Nanobody changes at a proline-centred site on inositol monophosphatase

A proline sits on a short strand of myo-inositol-1(or 4)-monophosphatase, with one tryptophan just before it and another on a nearby strand. This patch was the binding site modelled for a 125-residue nanobody. Every structure and outcome described here came from computation, with modelled interfaces assessed in place of measurements.

The target sequence was: MRHALPPDSPAEEASEDARPLLWPVDAAPGPGLSGLWLGNLAAAEEAQALQGAGITTTLNLAMNLNPGPLALPEGGHVRRHQIGLLDGPGNAPQLLAAAVLLIDGLASCYTPPKPHYPPHQPGGLLVHCRGGRSRSVTVLALWLHLRRSARFPTLEAALAHLRQLRALPDSYPLPPMLALARQALDAGGLRP

The starting nanobody was: EVQLLESGGGLVQPGGSLRLSCAASGRTSRVVAMGWFRQAPGKGREFVATIILLFGKTYYGDSVKGRFTISRDNSKNTAYLQMNSLRAEDTAVYYCAAAGVVVGGGRSESDYDYWGQGTQVTVSS

Modelled complex:
């Protein structure tokens, strides 16, 4: 089993996780990215879904997932990044901070490949974990609060927005992820 | 729940133009994409166009590309379909559709969660 499902996943979550699902998060994160997306592992592994959304780069936030190389149908390859997190306690808050700064770095300026590197084109960024419910929502809530502070003046406002967008129950993001986000925010150093 | 209300259908001569509107109401903050499908008599529903509301990014069916333009006004929760250079084969009931998530390419009926009642477009001399 390449990416085994969590042993206690509800049946409706398991069915949902089998479908490539994408939610638009921000239309203009910066000149290096055409858009910022939330999604699941199924989307990160489905070339047609990524092509259809104009996504050319992924950030995998799940420690237990390792999506492989992927060619896009209209040419080029997906550029993949990983900052692996547990979906529970034990993560360093610096890993969340690194994820926010990685999004900023990708958004700030597009880096074209050298001629012998896999071909790549500018496009959107997919931020994902397995289901797009906890780890990826937490990182995107931090990013929205810090980079879209006029619309999201608190972390809680960004979380509420993403819960509504993703149609999440109150059990998500998981409480240890919320605590981790608060720790990362309180530590400072994420302001532009 | 989301409710969708189409308007703007009618009778038009070949080569003419029409503009369809679809107003969304209810829990519209959960809607991320809106689109149009059409159904001619005796046929299945055909994908026409879709727009990702936050980004303004558009996608078109092959039969309408270059002639139809989808747009939106997010302040009114409304999507529009501008149909130019209309042909007899464009005659159909046009259905507005909306989705709470972008699934696959957005070209399939199963990619959409909410549907309008439809509005008739007839292209006839």
């Amino acid at each position: 089993m390449r990416h085994a499902l969590p042993p206690d996943s509800p049946a409706e979550e398991a069915s949902e996780d089998a479908r490539p699902l994408l939610w638009p998060v921000d239309a203009a994160p910066g000149p290096g990215l055409s858009g910022l997306w939330l999604g699941n592992l199924a989307a990160a592994e489905e070339a047609q879904a990524l092509q259809g959304a104009g996504i050319t780069t992924t950030l995998n936030l799940a420690m237990n997932l390792n999506p492989g190389p992927l060619a896009l149908p209209e040419g080029g390859h997906v550029r993949r990044h990983q900052i692996g997190l547990l979906d529970g306690p034990g993560n360093a808050p610096q890993l969340l901070a690194a994820a926010v700064l990685l999004i900023d770095g990708l958004a700030s300026c597009y880096t074209p490949p050298k001629p012998h590197y896999p071909p790549h084109q500018p496009g959107g960024l997919l931020v994902h974990c397995r289901g797009g419910r906890s780890r990826s929502v937490t990182v995107l809530a931090l990013w929205l609060h810090l980079r879209r502070s006029a619309r999201f003046p608190t972390l809680e406002a960004a979380l509420a927005h993403l819960r509504q967008l993703r149609a999440l129950p109150d059990s998500y993001p998981l409480p240890p992820m919320l605590a981790l986000a608060r720790q990362a925010l309180d530590a400072g150093g994420l302001r532009p | 729940e989301v409710q969708l209300l189409e308007s703007g259908g009618g009778l038009v001569q070949p080569g003419g133009s029409l503009r369809l509107s679809c107003a969304a109401s209810g829990r519209t903050s959960r809607v991320v994409a809106m689109g149009w499908f059409r159904q001619a008599p005796g046929k299945g529903r055909e994908f026409v166009a879709t727009i990702i509301l936050l980004f303004g990014k558009t996608y078109y069916g092959d039969s309408v590309k270059g002639r139809f333009t989808i747009s939106r006004d997010n302040s009114k929760n409304t999507a529009y379909l501008q149909m130019n250079s209309l042909r007899a084969e464009d005659t159909a009931v046009y259905y507005c559709a909306a989705a709470g998530v972008v699934v696959g390419g957005g070209r399939s009926e199963s990619d959409y969660d909410y549907w309008g009642q439809g509005t008739q477009v007839t292209v006839s001399s």

Residues are numbered sequentially along each chain, without an antibody numbering scheme. The proline, target Pro24, was surrounded by binder Val32 from CDR1 and Ile52, Leu54 and Phe55 from CDR2. CDR3 ran along target Leu21 to Trp23, making backbone hydrogen bonds, while binder Tyr59 reached a target helix at Gly52. All changes were in the binder, and each mutant was compared with the parent sequence, meaning the best design up to that point.

1. The change p.Phe55Trp enlarged a CDR2 ring that had touched target Pro24, Asp26, Ala27, Gly35 and Trp37. It was predicted to destabilize the complex severely. The model could not place this mutant reliably, so its contacts were unknown. A plausible reading is that the space accepted a phenyl ring but not a bulkier indole.

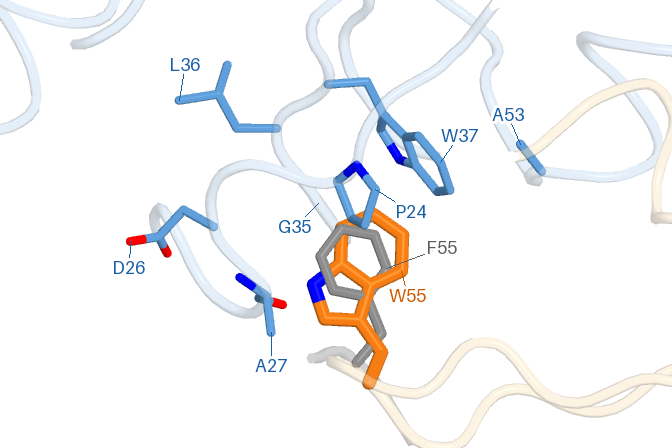
The change p.Phe55Trp is shown near target Pro24, Asp26 and Trp37, with the old side chain gray, the new one orange and target residues blue. The close-ups each come from a single predicted structure, whose polar contacts are dashed; the discussion ignores those that don't recur across predictions.

2. In p.Val32Leu/p.Leu54Phe, two hydrophobic side chains grew. Binder Val32 had rested against target Pro24, and Leu54 against Pro24, Val25 and Asp26. The mutant ranked far lower, and no dependable binding pose emerged. Crowding around the proline may have been responsible, though either change could have caused it.

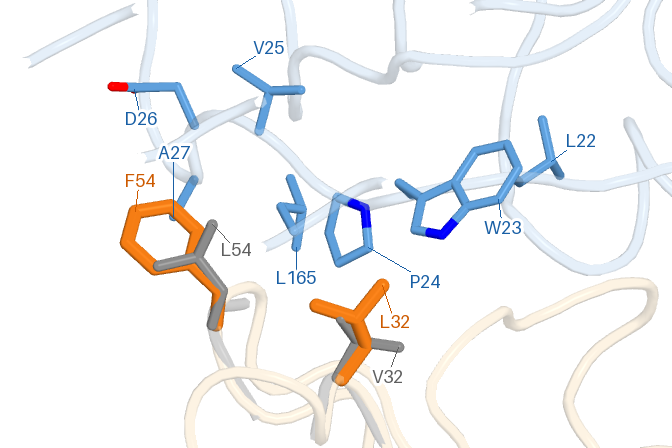
The changes p.Val32Leu/p.Leu54Phe are overlaid on the parent's pose, near target Pro24, Val25 and Asp26.

3. The pair p.Tyr59Phe/p.Gly100Pro removed a hydroxyl from CDR2 and stiffened CDR3. Binder Tyr59 had touched target Gly52 and hydrogen-bonded to its backbone, while the Gly100 backbone had bonded to target Trp23. Predicted binding stayed about level, and the parent was kept. Phe59 retained the contact without the hydrogen bond, suggesting that the hydroxyl mattered little. Pro100 kept its bond, presumably through the carbonyl, since proline has no backbone NH.

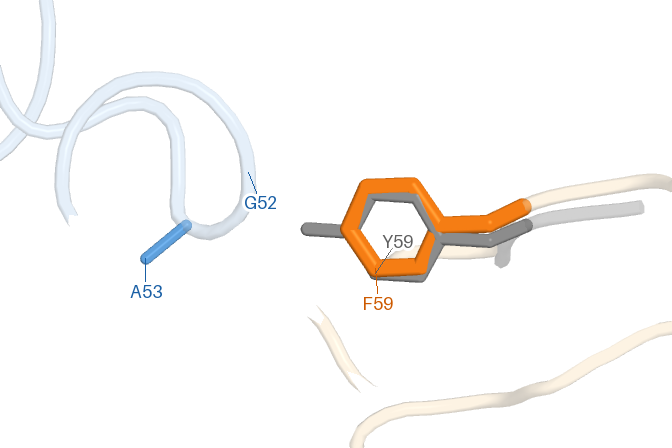
The change p.Tyr59Phe is shown beside target Gly52 and Ala53.

4. With p.Leu54Ser/p.Phe55Met, a small polar residue and a flexible chain replaced the CDR2 pair covering target Pro24 to Ala27, Gly35 and Trp37. This was expected to hurt binding. Ser54 only grazed Pro24 and Ala27, and Met55 held Pro24, Ala27 and Trp37 but lost Asp26 and Gly35. Thinner hydrophobic coverage was the likely cost, although it could not be divided between the changes.

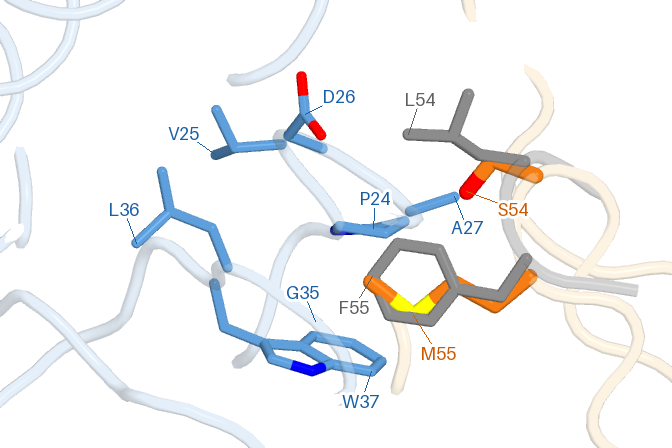
The changes p.Leu54Ser/p.Phe55Met are shown with target Pro24 to Ala27 and Gly35 to Trp37.

5. The change p.Gly105Leu added a side chain at a CDR3 position that had made no consistent contact with the target. It was predicted to improve binding, and this mutant became the parent sequence. Leu105 lay against target Gly52. Glycine leaves a helix surface exposed, so the leucine probably helped by covering it, though it may also have restrained the loop.

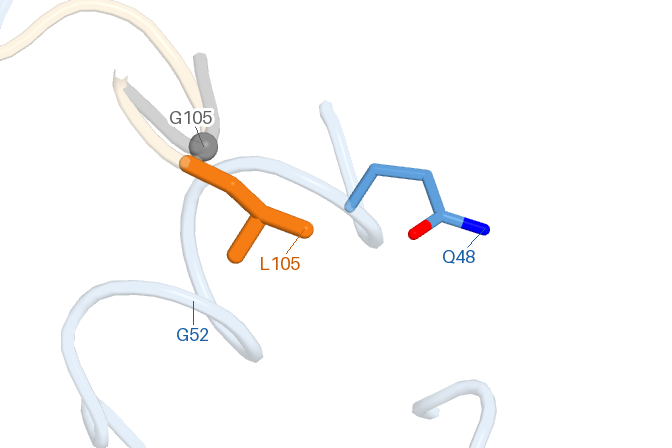
The change p.Gly105Leu is shown near target Gln48 and Gly52.

6. Both changes in p.Val102Ile/p.Gly106Met fell in CDR3. Binder Val102 had touched target Leu22 and Trp37 and shared a backbone hydrogen bond with Leu22, whereas Gly106 had no lasting partner. The mutant ranked higher, and both changes were carried forward. Ile102 kept the same contacts, Met106 found no stable ones, and binder Val101 lost touch with Leu22. The contacts did not explain the gain. Isoleucine might have filled the space better while keeping valine's strand-friendly branching, but neither change was tested alone.

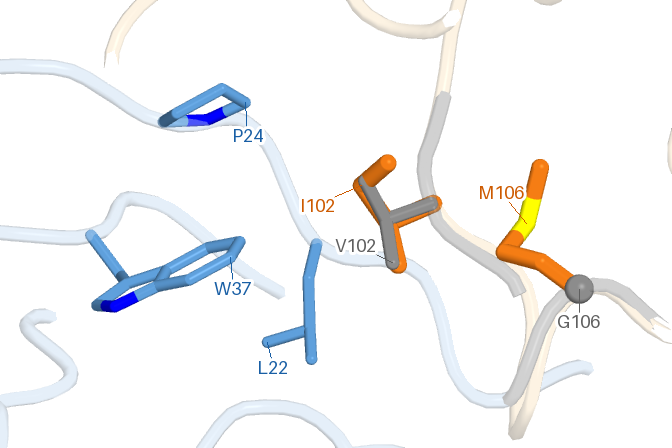
The changes p.Val102Ile/p.Gly106Met are shown with target Leu22, Pro24 and Trp37.

7. On either side of binder Ile102 came p.Val101Ala/p.Val103Thr. Val101 had touched target Leu21 and Trp23, and Val103 had only brushed Arg19, Pro20 and Leu21. By the model, the mutant was about as likely to bind as the parent, which stayed. Ala101 kept only Trp23, Thr103 skimmed Pro20, Leu21 and Ala49, and binder Tyr59 no longer rested on Gly52. The lost contacts apparently carried little weight.

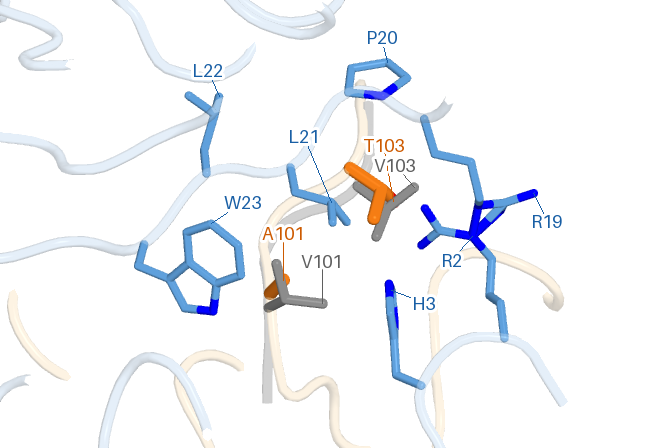
The changes p.Val101Ala/p.Val103Thr are shown near target Arg19 to Trp23.

8. In p.Phe55Ile/p.Gly104Ala, a branched chain replaced the ring spanning target Pro24, Asp26, Ala27, Gly35 and Trp37, and a methyl was added to a CDR3 glycine that had grazed Pro20 and Ala49. The pair was predicted to impair binding. Ile55 reached only Ala27 and Trp37, while Ala104 settled against Ala49. Losing the ring's reach seemed the likelier cause, but a cost from the alanine could not be excluded.

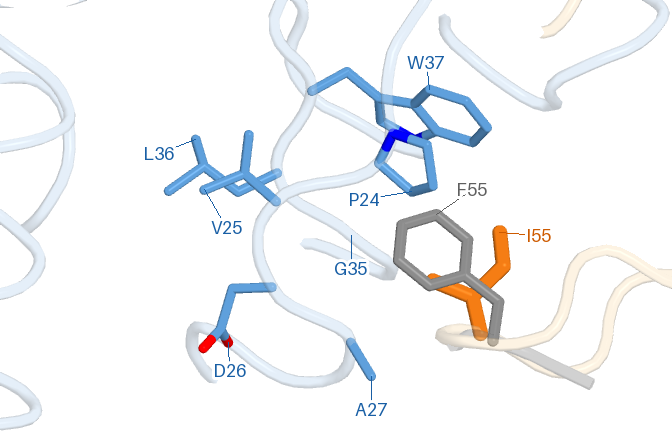
The change p.Phe55Ile is shown with target Pro24 to Ala27 and Gly35 to Trp37.

9. On its own, p.Val101Ala trimmed the side chain that touched target Leu21 and Trp23. The ranking hardly moved, and valine was retained. Ala101 reached both residues in this model, suggesting that a single methyl sufficed there.

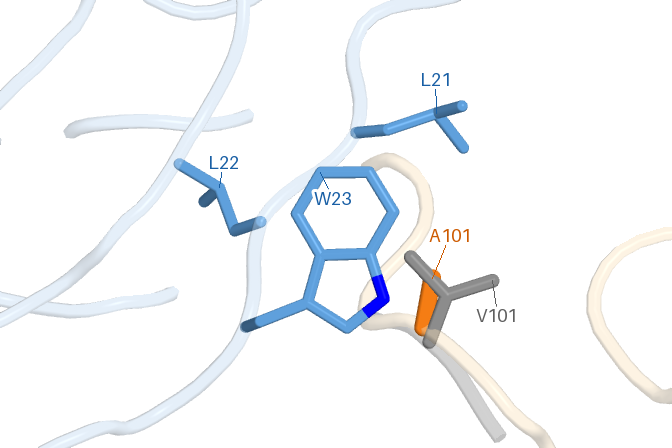
The change p.Val101Ala is shown beside target Leu21, Leu22 and Trp23.

10. The pair p.Phe55Tyr/p.Gly100Arg put a hydroxyl on the ring lying by target Pro24 and Trp37, and a long, charged side chain on the glycine bonded to Trp23. The model judged this mutant far less likely to bind and gave it no trustworthy pose. Either added group might have been hard to accommodate, and this mutant could not distinguish them.

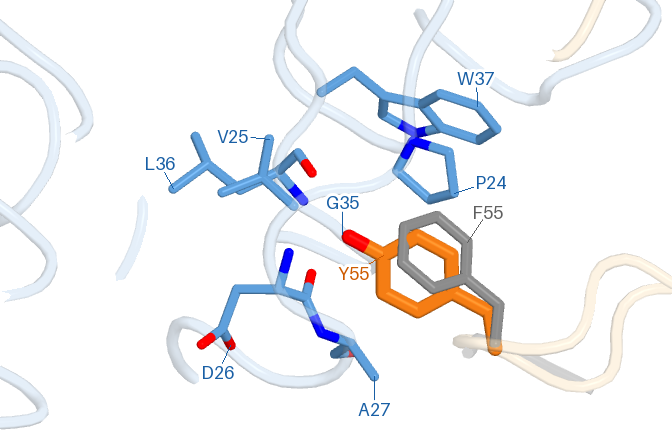
The change p.Phe55Tyr is overlaid on the parent's pose, near target Pro24, Gly35 and Trp37.

11. The changes p.Ser29Gly/p.Val101Ala shortened a CDR1 serine, hydrogen-bonded to target Gln164 in the parent, and the valine next to Leu21 and Trp23. They were expected neither to help nor to hurt, and were not kept. Gly29 made only glancing contact with Gln164 and Leu165, and Ala101 held Trp23 alone. The serine's bond probably added little, as is common where water can replace a polar partner.

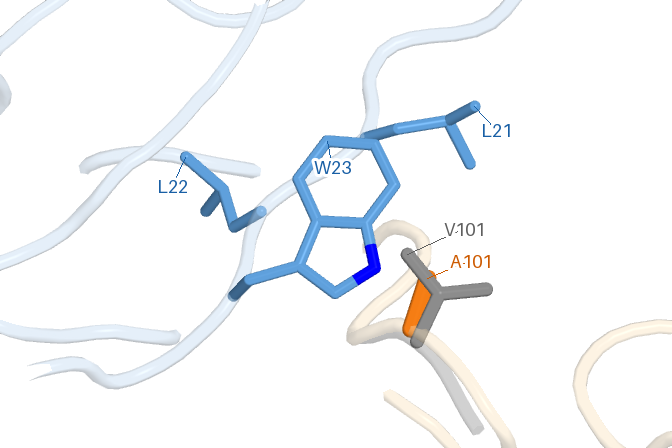
The change p.Val101Ala is shown against target Leu21 to Trp23.

12. Next, p.Phe55Tyr was made alone, in the ring that touched target Pro24, Asp26, Ala27, Gly35 and Trp37. A large destabilization of the complex was predicted, and the pose was unresolved. The hydroxyl was thus enough to account for mutant 10, leaving the arginine's effect unknown. Together with the tryptophan result, this suggested a snug space that tolerated little extra size or polarity.

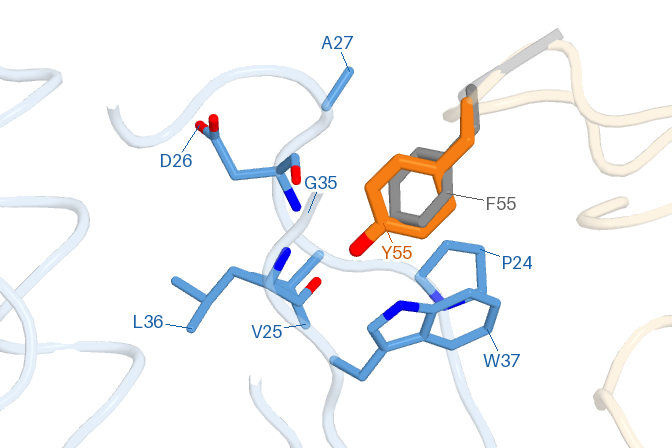
The single change p.Phe55Tyr is laid onto the parent's pose, with target Pro24 to Ala27 and Gly35 to Trp37.

13. The mutant p.Ile102Leu/p.Tyr112Leu altered the CDR3 residue touching target Leu22 and Trp37, along with a tyrosine that had no regular target contact. It ranked lower. Leu102 kept the backbone bond to Leu22 and the Trp37 contact, but its side chain no longer lay against Leu22. Leu112 stayed clear of the target. Binder Val101 regained Leu22, and Leu105 regained Gly52, a contact that had lapsed in the parent. Position 102 may have preferred branching close to the backbone, or Tyr112 may have supported the loop.

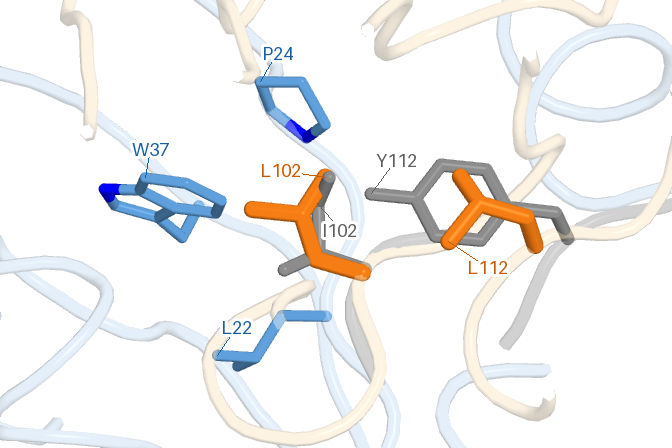
The changes p.Ile102Leu/p.Tyr112Leu are shown with target Leu22, Pro24 and Trp37.

14. In p.Ser29Gly/p.Val103Thr, the serine bonded to target Gln164 was removed and the valine brushing Arg19 to Leu21 became polar. No clear shift in binding was predicted, so the parent stood. Gly29 lightly touched Gln164 and Leu165, Thr103 grazed Pro20 and Leu21, and binder Val101 picked up Leu22. Both altered positions appeared to be peripheral.

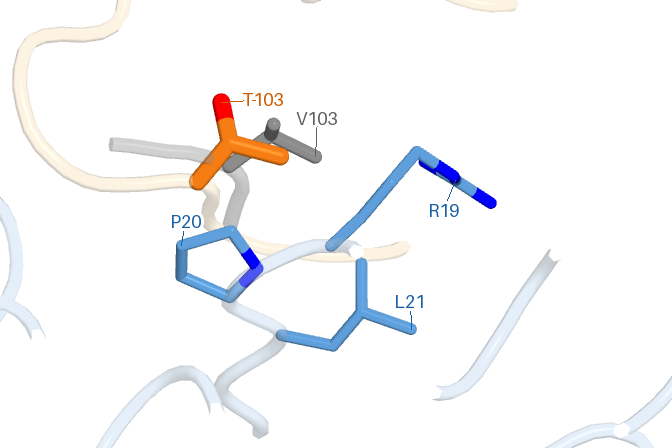
The change p.Val103Thr is shown near target Arg19, Pro20 and Leu21.

15. By itself, p.Val103Thr swapped a methyl for a hydroxyl where the binder had only skimmed target Arg19, Pro20 and Leu21. The mutant ranked alongside the parent and was set aside. Thr103 kept those faint contacts and added another with Ala49. A side chain so loosely engaged probably had little to gain or lose from polarity.

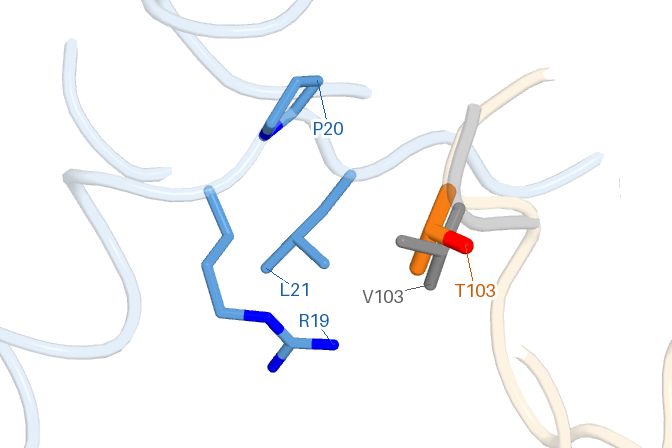
The single change p.Val103Thr is shown beside target Arg19 to Leu21.

16. The change p.Gly100Leu placed a hydrophobic side chain on the residue whose backbone bonded to target Trp23. Predicted stability was essentially unchanged, and glycine stayed. Leu100 preserved the bond and reached target Ala4, while binder Arg30 gained contact with Gln164 and a hydrogen bond to its backbone. Why these additions brought no benefit was unclear, though Ala4 lay in a terminal loop that may have been mobile.

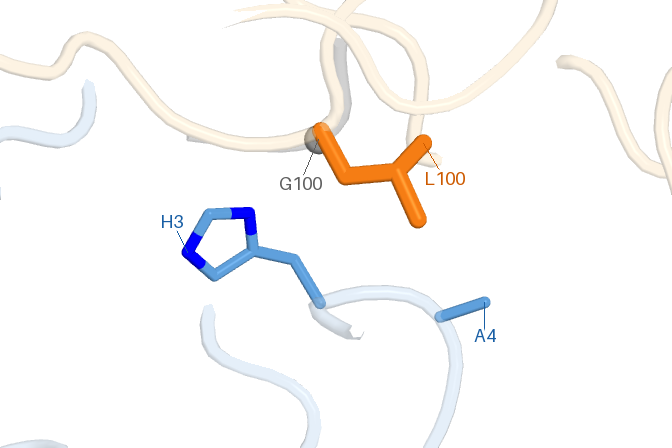
The change p.Gly100Leu is shown near target His3 and Ala4.

17. The pair p.Val101Ala/p.Arg107Gln shrank the valine touching target Leu21 and Trp23 and removed a CDR3 charge that had no consistent target partner. The model found binding about equally likely, and the parent was retained. Ala101 touched only Trp23, and Gln107 remained unengaged. Neither original side chain seemed essential.

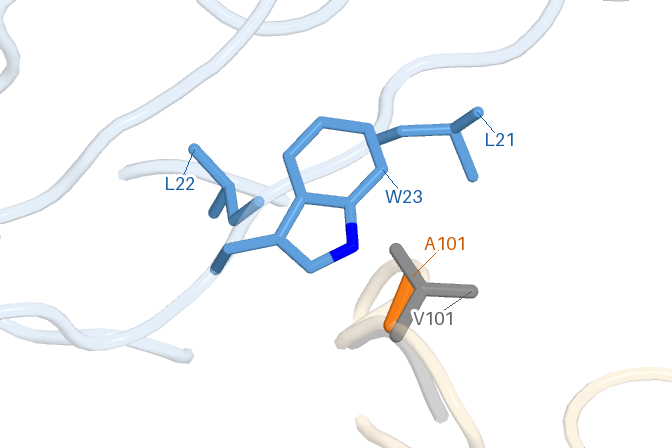
The change p.Val101Ala is shown with target Leu21, Leu22 and Trp23.

The best design overall was mutant 6, carrying p.Val102Ile/p.Gly105Leu/p.Gly106Met. It ranked far higher than the start and had a confidently predicted interface.

Its sequence was: EVQLLESGGGLVQPGGSLRLSCAASGRTSRVVAMGWFRQAPGKGREFVATIILLFGKTYYGDSVKGRFTISRDNSKNTAYLQMNSLRAEDTAVYYCAAAGVIVGLMRSESDYDYWGQGTQVTVSS

Its model preserved the original core and also showed binder Glu1 in a salt bridge with target Arg2, binder Ile52 touching Trp37, and binder Lys57 against Ala53. Leu105 was not among its steady contacts, so the explanation for that gain remained tentative.

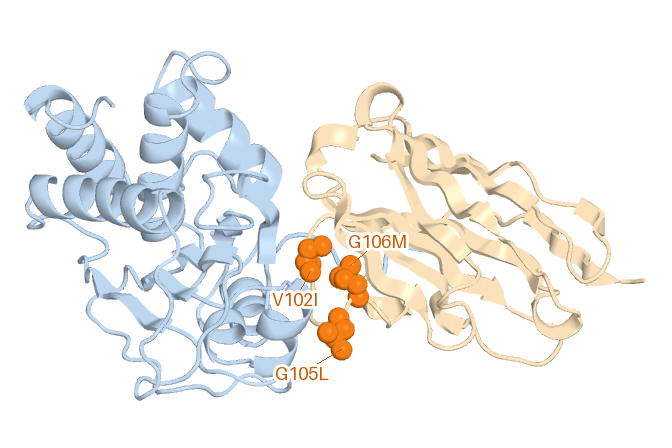
The whole final complex is shown with the target pale blue, the binder pale orange and the side chains that differ from the start as orange spheres.

For this target, the predictions favored closely fitted hydrophobic side chains around Pro24 and Trp37. Binder position 55 did best with phenylalanine: tyrosine and tryptophan were each strongly disfavored, and methionine and isoleucine appeared only in lower-ranking pairs. Val32, Ile52 and Leu54 completed the cover over the proline, and the paired results argued against enlarging 32 and 54 together or shrinking 54 while removing the ring at 55.

In CDR3, the predictions favored keeping the backbone bonds from positions 100 and 102 to target Trp23 and Leu22, with a beta-branched hydrophobic residue at 102. Leucine was preferred to glycine at 105, while isoleucine at 102 and methionine at 106 were supported only as a pair. Positions 29, 59, 100, 101, 103 and 107 each accepted substitutions with little predicted effect. The clearest thing to avoid, by the model, was extra bulk or polarity on the ring at position 55.